# Substitutions in a minibinder against ribosomal protein L14e

The target is the archaeal 50S ribosomal protein L14e.

Target sequence: MIDAGRVCTKKTGRDTGERCVIINVLDDTFVEIVTKGRKQARKVNISHLVPLDQTVDPKSEEQIKAALSTA

Starting binder sequence: NLRIFEGDLEILIEAVGGDASQEDVLDYVDDAIDTLRDMRLPGAGSSLERLERIRRAAESPAALEELRRDAAGFERRARRILREVRALAAAQ

The predicted pose of the binder on its target:
Amino acid sequence: MIDAGRVCTKKTGRDTGERCVIINVLDDTFVEIVTKGRKQARKVNISHLVPLDQTVDPKSEEQIKAALSTA
Amino acid sequence: NLRIFEGDLEILIEAVGGDASQEDVLDYVDDAIDTLRDMRLPGAGSSLERLERIRRAAESPAALEELRRDAAGFERRARRILREVRALAAAQ
């Protein structure tokens, strides 16, 4: 399920396999994510994400940081 | 899937026309290339080559800056690729 706070992995791009957290759902095609390796949130096509069975509070930097540190 | 490719090109256009990082632009063009390859469309070679040229241009900060100077021209080129891929998909 694609929703704010969803932990995902990237299936394409230079950061394939990296964990990310959805912080905002823009529409049925795009979301904004954060990753450990980049400071700013960025827009991404939902089709390039694999949702995991984990959610966090998208407004909690602490929960996001913890989720991004787990393998 | 054609819908996925459309989204990939839309986000690439927005990234070049805006202030997305070089790293993000490279990710978006790589996404578009991967999606087009996965569609396995006969005749897509020229569209793939045009995307490959865009990727090479984005790998240099100076060349990316040149692309951004004519963002409207870039958008026209990207939408031309989309029209060509749509036509190839419709022929299936």

All structures and binding outcomes described here are computational estimates, and none has been measured.

## I11→S and T35→F

Introducing I11→S and T35→F gives a decline in predicted binding. In helix 1, the binder's I11 rests against target F30, K43 and V44, while its T35, in helix 2, only grazes target H48. The mutant cannot be placed reliably on the target. Serine probably gives up a useful hydrophobic contact, although the bulky phenylalanine may also contribute. The starting sequence remains the working design.

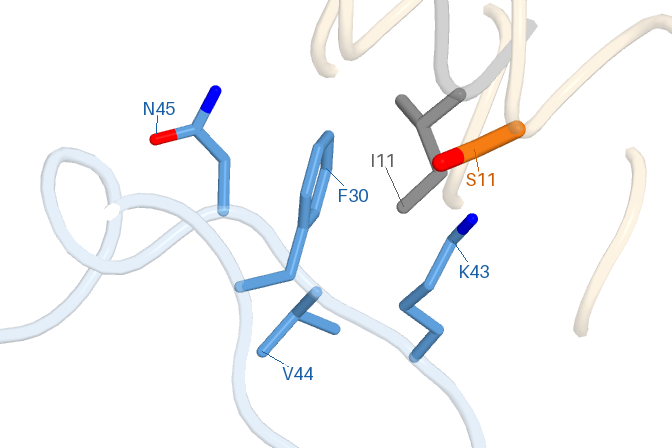
I11→S is shown with target F30, K43, V44 and N45, with the old side chain gray, the new one orange and target residues blue. The close-ups each come from a single predicted structure, whose polar contacts are dashed; the text goes by what most predictions agree on, which may be fewer bonds.

## Y28→N and E65→A

The binder bearing Y28→N and E65→A is predicted to outperform the working design. In helix 2, Y28 hydrogen-bonds to the backbone of target K43, whereas the smaller asparagine bonds to target R42. Binder D31 gains a salt bridge to target K10, and binder I11 and D27 gain contact with target N45 and R42, respectively. Position 65, in helix 4, has no persistent target contact, so N28 is the likelier cause, though its effect is not isolated. Both substitutions are carried forward.

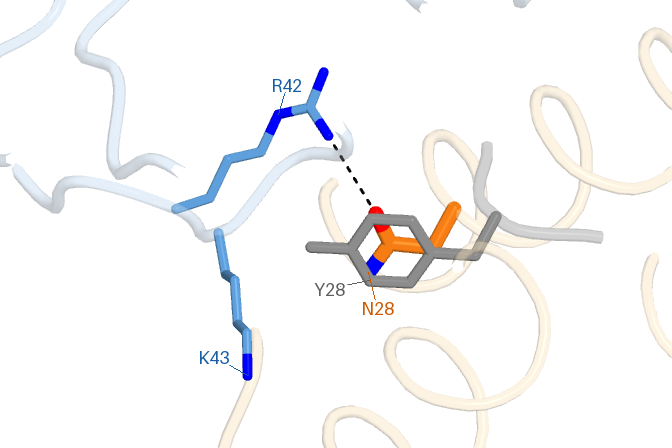
Y28→N is shown with target R42 and K43.

## G7→Y and D27→W

The mutant with G7→Y and D27→W is expected to bind less tightly than the working design. In helix 2, D27 forms salt bridges with target R14, R38 and R42. Tryptophan trades these for contact with target K10, D15, I33, R42 and V44, including a hydrogen bond to D15, and binder N28 loses its bond to R42. Tyrosine at position 7, in helix 1, reaches target T29. Either substitution could be responsible, and neither is kept.

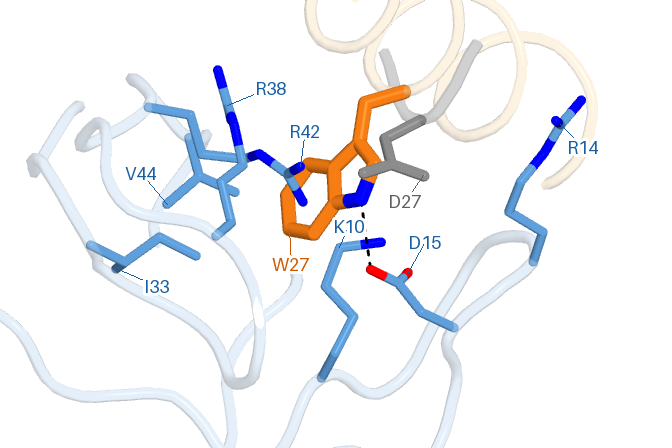
D27→W is shown with target K10, R14, D15, I33, R38, R42 and V44.

## I11→E and L26→A

Introducing I11→E and L26→A lowers predicted binding, and the mutant has no dependable docked position. Glutamate puts a charge where isoleucine met target F30, K43, V44 and N45, while alanine shortens the helix 2 side chain that lay against target R14. As with serine, the result suggests that position 11 prefers a nonpolar residue, although both mutants carry a second substitution. The working design is unchanged.

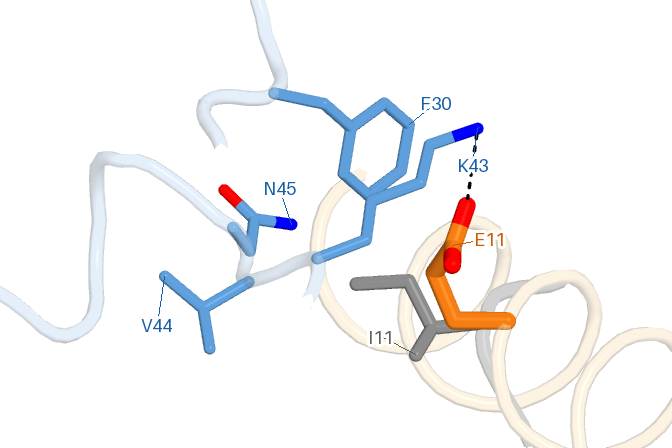
I11→E is shown with target F30, K43, V44 and N45.

## I4→V

The binder bearing I4→V is predicted to perform about like the working design. At this helix 1 position, both residues lie against target S47 and make a backbone hydrogen bond to target N45. The extra carbon of isoleucine therefore appears dispensable. The mutant is not adopted.

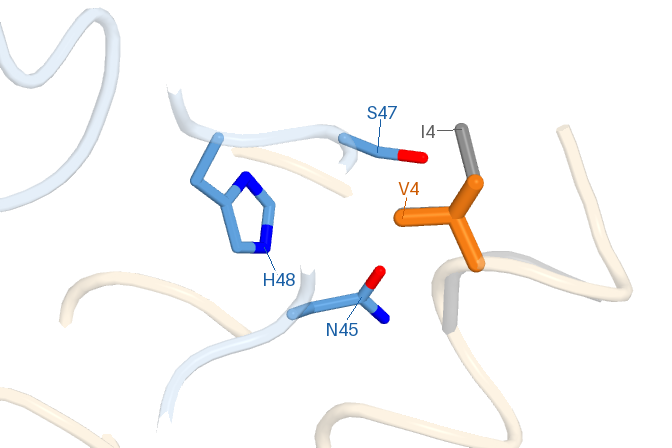
I4→V is shown with target N45, S47 and H48.

## G7→R

The G7→R mutant is expected to bind less tightly than the working design. Glycine makes only glancing contact with target F30 and N45. Arginine hydrogen-bonds to target T29 and lies against T29 and F30, but binder I11 loses contact with target K43. A large side chain here may disturb the fit of I11 one helical turn away, which would also agree with the tyrosine mutant. Glycine stays.

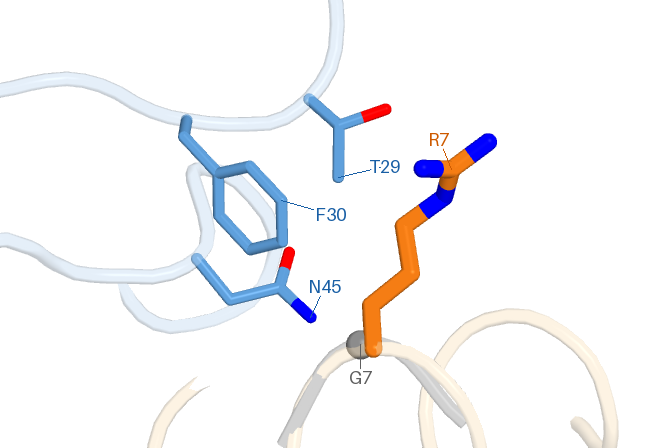
G7→R is shown with target T29, F30 and N45.

## D27→Y

Introducing D27→Y produces essentially no shift in predicted binding. Tyrosine gives up the aspartate's salt bridges but hydrogen-bonds to target K10 and D15, and removes a negative charge from beside D15. Binder E23 and D24 now pair with target R42, and binder D30 with target R14, while hydrogen bonds from binder N28 and D31 are lost. These gains and losses may roughly cancel. D27 is retained.

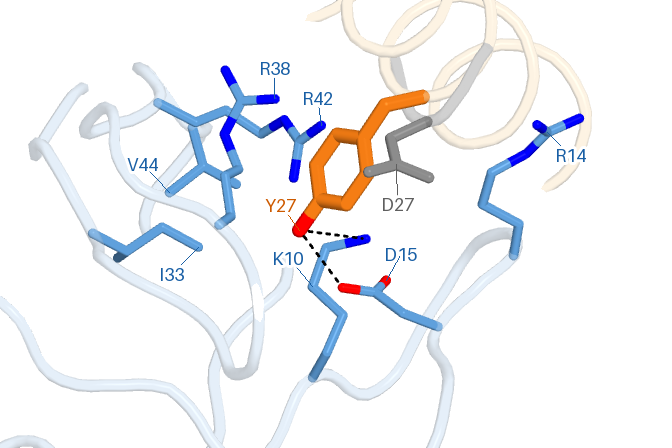
D27→Y is shown with target K10, R14, D15, R38, R42 and nearby residues.

## D8→S

The binder bearing D8→S is predicted to fall far below the working design. From helix 1, D8 hydrogen-bonds to target N45 and H48 and sits against the histidine. With serine, no credible bound arrangement emerges, perhaps because the short, neutral side chain cannot replace the carboxylate's interactions. This single substitution identifies D8 as important to the modelled interface, and it is rejected.

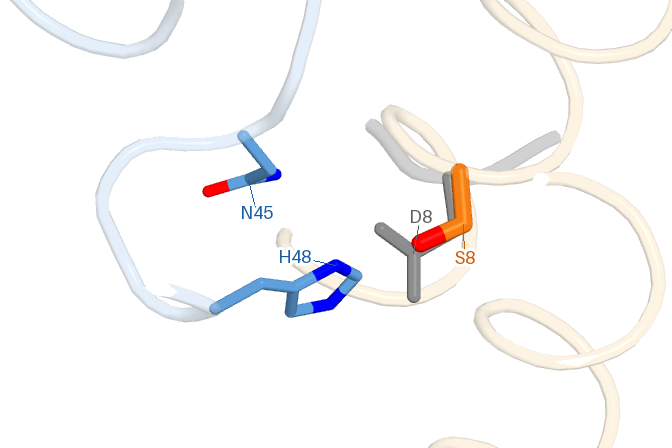
D8→S is shown with target N45 and H48.

## D8→Q and D27→Q

The mutant with D8→Q and D27→Q is expected to bind far less tightly than the working design, and its placement is uncertain. Longer, neutral amides replace the carboxylate facing target N45 and H48 and the one facing the target's arginines. Since position 27 tolerates tyrosine, the loss of D8 is the more plausible cause. Neither substitution is kept.

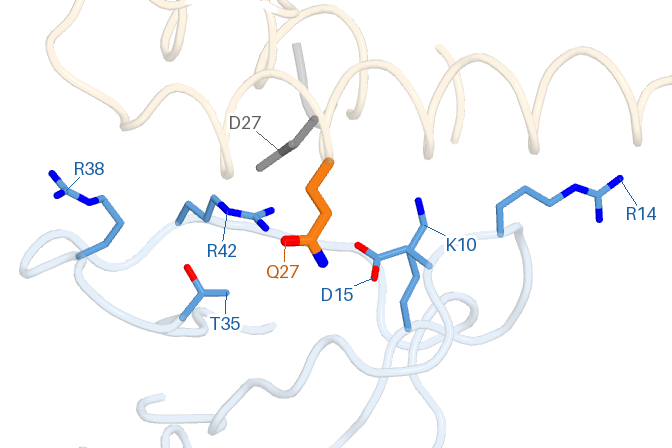
D27→Q is shown with target K10, R14, D15, T35, R38 and R42.

## D8→E and I11→L

Introducing D8→E and I11→L brings a large decline in predicted binding, with no well-defined complex. Glutamate preserves the charge but adds length, and leucine preserves hydrophobicity but changes the branching. Helix 1 thus seems to need a particular shape as well as suitable chemistry, although the two effects cannot be separated. D8 and I11 stay.

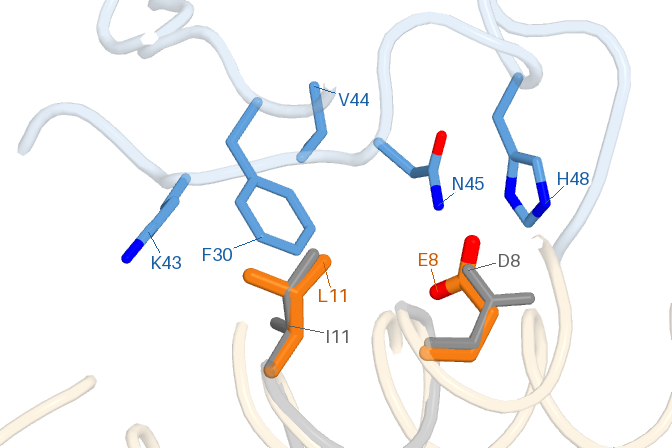
I11→L and D8→E are shown with target F30, K43, V44, N45 and H48.

## D27→Y and D34→H

The binder bearing D27→Y and D34→H is predicted to underperform the working design. In helix 2, D34 touches target T12 and hydrogen-bonds to the backbone of target G13. Histidine touches both but lacks that bond. Y27 meets target K10, D15 and R42 without its earlier hydrogen bonds. Because D27→Y alone is about neutral, the decline points to D34→H, at least in this combination. Both are discarded.

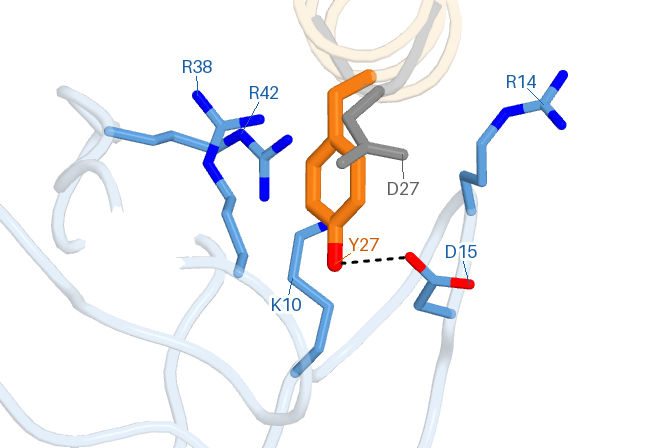
D27→Y is shown with target K10, R14, D15, R38 and R42.

## D8→N and D27→P

The mutant with D8→N and D27→P is expected to bind far less tightly than the working design, and it cannot be positioned with confidence. Asparagine keeps roughly the size of D8 but removes its charge beside target H48. Proline cannot form the salt bridges of D27 and may distort helix 2. Either could account for the drop, and neither is carried forward.

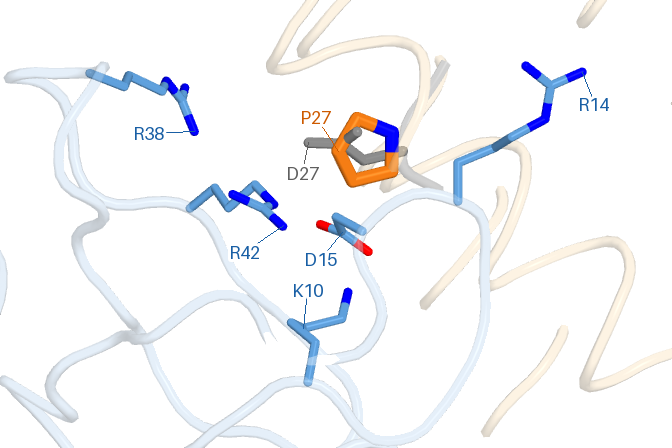
D27→P is shown with target K10, R14, D15, R38 and R42.

## D24→N

Introducing D24→N gives an improvement in predicted binding. This helix 2 residue exchanges a salt bridge to target R38 for hydrogen bonds to target Q40 and the backbone of Q40 and A41, while staying against R42. Unlike a carboxylate, the amide can donate hydrogen bonds as well as accept them, which plausibly suits this stretch of backbone.

Binder loop residues D19 and S21 also gain backbone hydrogen bonds to target Q40, and binder D31 pairs with target R42. Binder D8 loses its bond to target N45, and binder D34 its contact with target T12. N24 enters the working design.

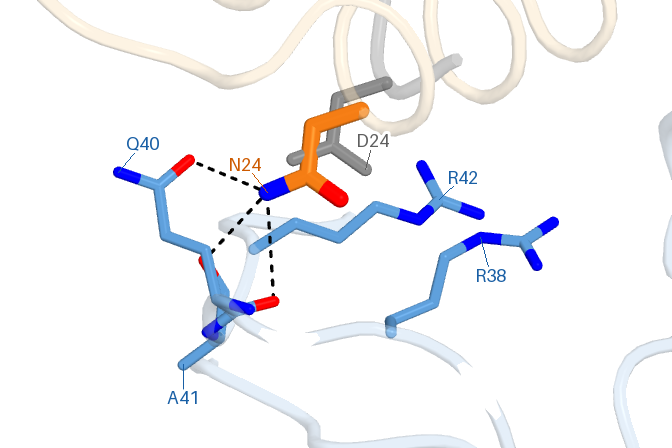
D24→N is shown with target R38, Q40, A41 and R42.

## I4→V and A78→V

The binder bearing I4→V and A78→V is predicted to outperform the working design. Position 4 still rests on target S47, and position 78, in helix 5, has no lasting target contact before or after, so the contacts do not explain the gain. The earlier neutral result for I4→V hints at an indirect role for V78, but comes from a different background. Both substitutions are kept.

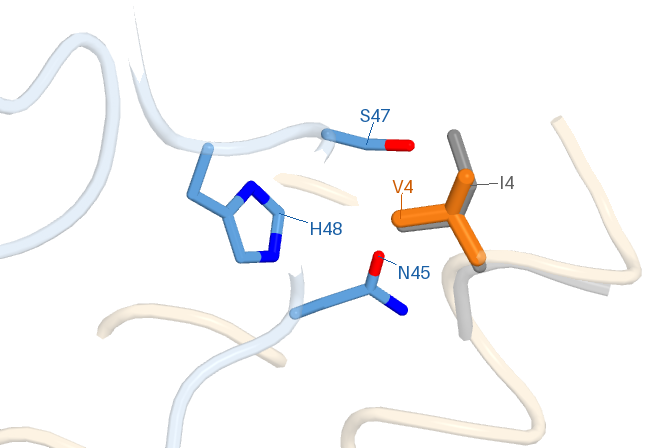
I4→V is shown with target N45, S47 and H48.

## E23→D and D31→S

The mutant with E23→D and D31→S, both in helix 2, is expected to bind far less tightly than the working design. E23 makes a backbone hydrogen bond to target R14 and lies along target R38, whereas aspartate only brushes R38. S31 maintains contact with target T12 and H48 but loses the salt bridges to target K10 and R42. Hydrogen bonds from binder D19, S21 and N24 to target Q40 also disappear, suggesting that the cost is spread across the interface. Neither substitution is kept.

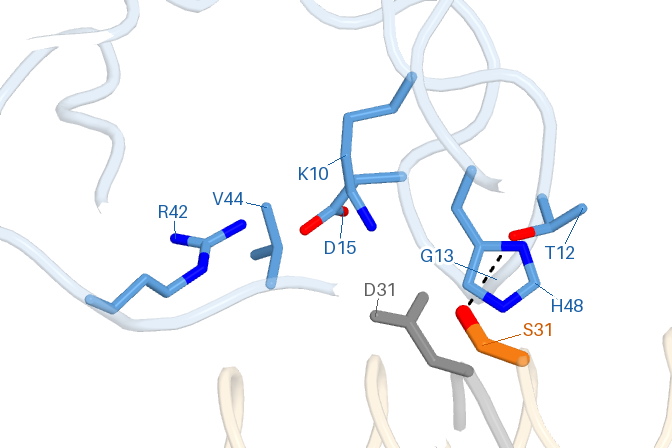
D31→S is shown with target K10, T12, R42, H48 and nearby residues.

## L26→V and A87→R

Introducing L26→V and A87→R improves predicted binding. Valine sits against target R14 as leucine does, and position 87, in helix 5, makes no consistent target contact with either residue. The only new interaction brings binder R55 near the like-charged target R14, so the contacts offer no clear reason for the gain. Both substitutions join the working design.

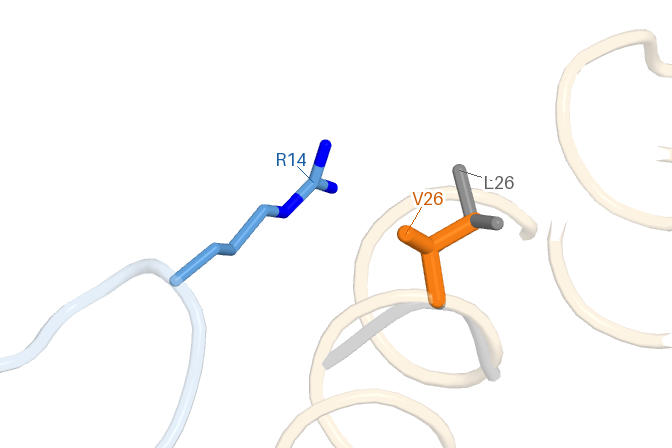
L26→V is shown with target R14.

## E23→Q and D31→E

The binder bearing E23→Q and D31→E is predicted to underperform the working design. Q23 stays against target R38 but loses the backbone hydrogen bond to target R14. E31 preserves the salt bridges to target K10 and R42 and the hydrogen bond to target T12. Binder V26 and D27 no longer lie against target R14, and binder D19 loses its bond to target Q40. The missing charge at 23 or the added length at 31 may shift helix 2. Both are discarded.

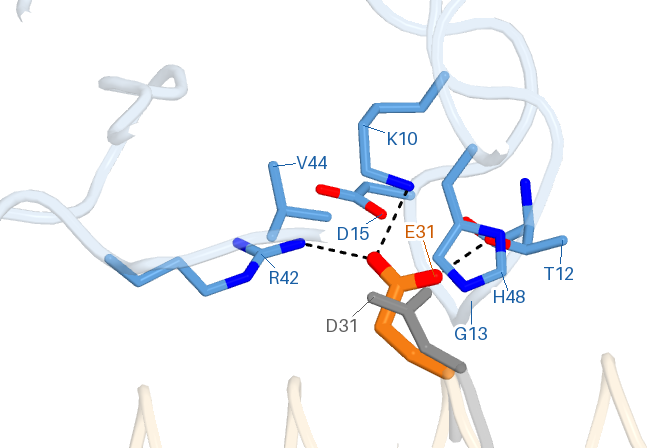
D31→E is shown with target K10, T12, R42, H48 and nearby residues.

## N24→Y

The N24→Y mutant is expected to bind far less tightly than the working design. Tyrosine lies against target Q40 and R42 and bonds to the backbone of target K43, but forfeits the hydrogen bonds to Q40 and A41. Binder D19 also loses its bond to target Q40. The ring appears to be a poor replacement for a compact amide, and N24 stays.

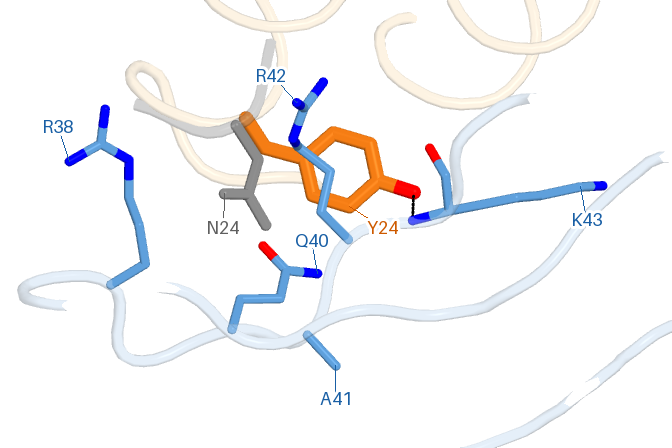
N24→Y is shown with target R38, Q40, A41, R42 and K43.

## Combined substitutions and target preferences

The best design carries I4→V, D24→N, L26→V, Y28→N, E65→A, A78→V and A87→R. It is predicted to bind far better than the starting design, and its interface is modelled with confidence.

Final binder sequence: NLRVFEGDLEILIEAVGGDASQENVVDNVDDAIDTLRDMRLPGAGSSLERLERIRRAAESPAALAELRRDAAGFERRVRRILREVRRLAAAQ

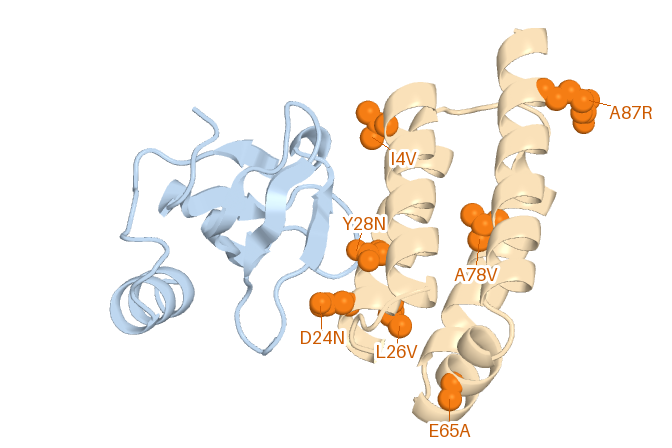
The final complex shows the target in pale blue and the binder in pale orange, with side chains that differ from the start as orange spheres.

On helix 1, the predictions favor aspartate at position 8 against target H48 and isoleucine at 11 against target F30, K43 and V44, with glycine at 7. Position 4 accepts valine or isoleucine beside target S47.

On helix 2, they favor asparagine at 24 for hydrogen bonding to target Q40 and A41, the only gain isolated to one substitution. Paired substitutions support asparagine at 28 beside target R42, valine at 26 against target R14, glutamate at 23 along target R38, aspartate at 31 for target K10 and R42, and aspartate at 34 for the backbone of target G13. Aspartate at 27 pairs with the target's arginines, although tyrosine is tolerated.

The predictions disfavor replacing binder D8, adding bulk at 7 or 24, and probably polar residues at 11. Although this target surface is rich in basic residues, negative charge alone appears insufficient, and the favored side chains also match it in length and hydrogen-bonding geometry.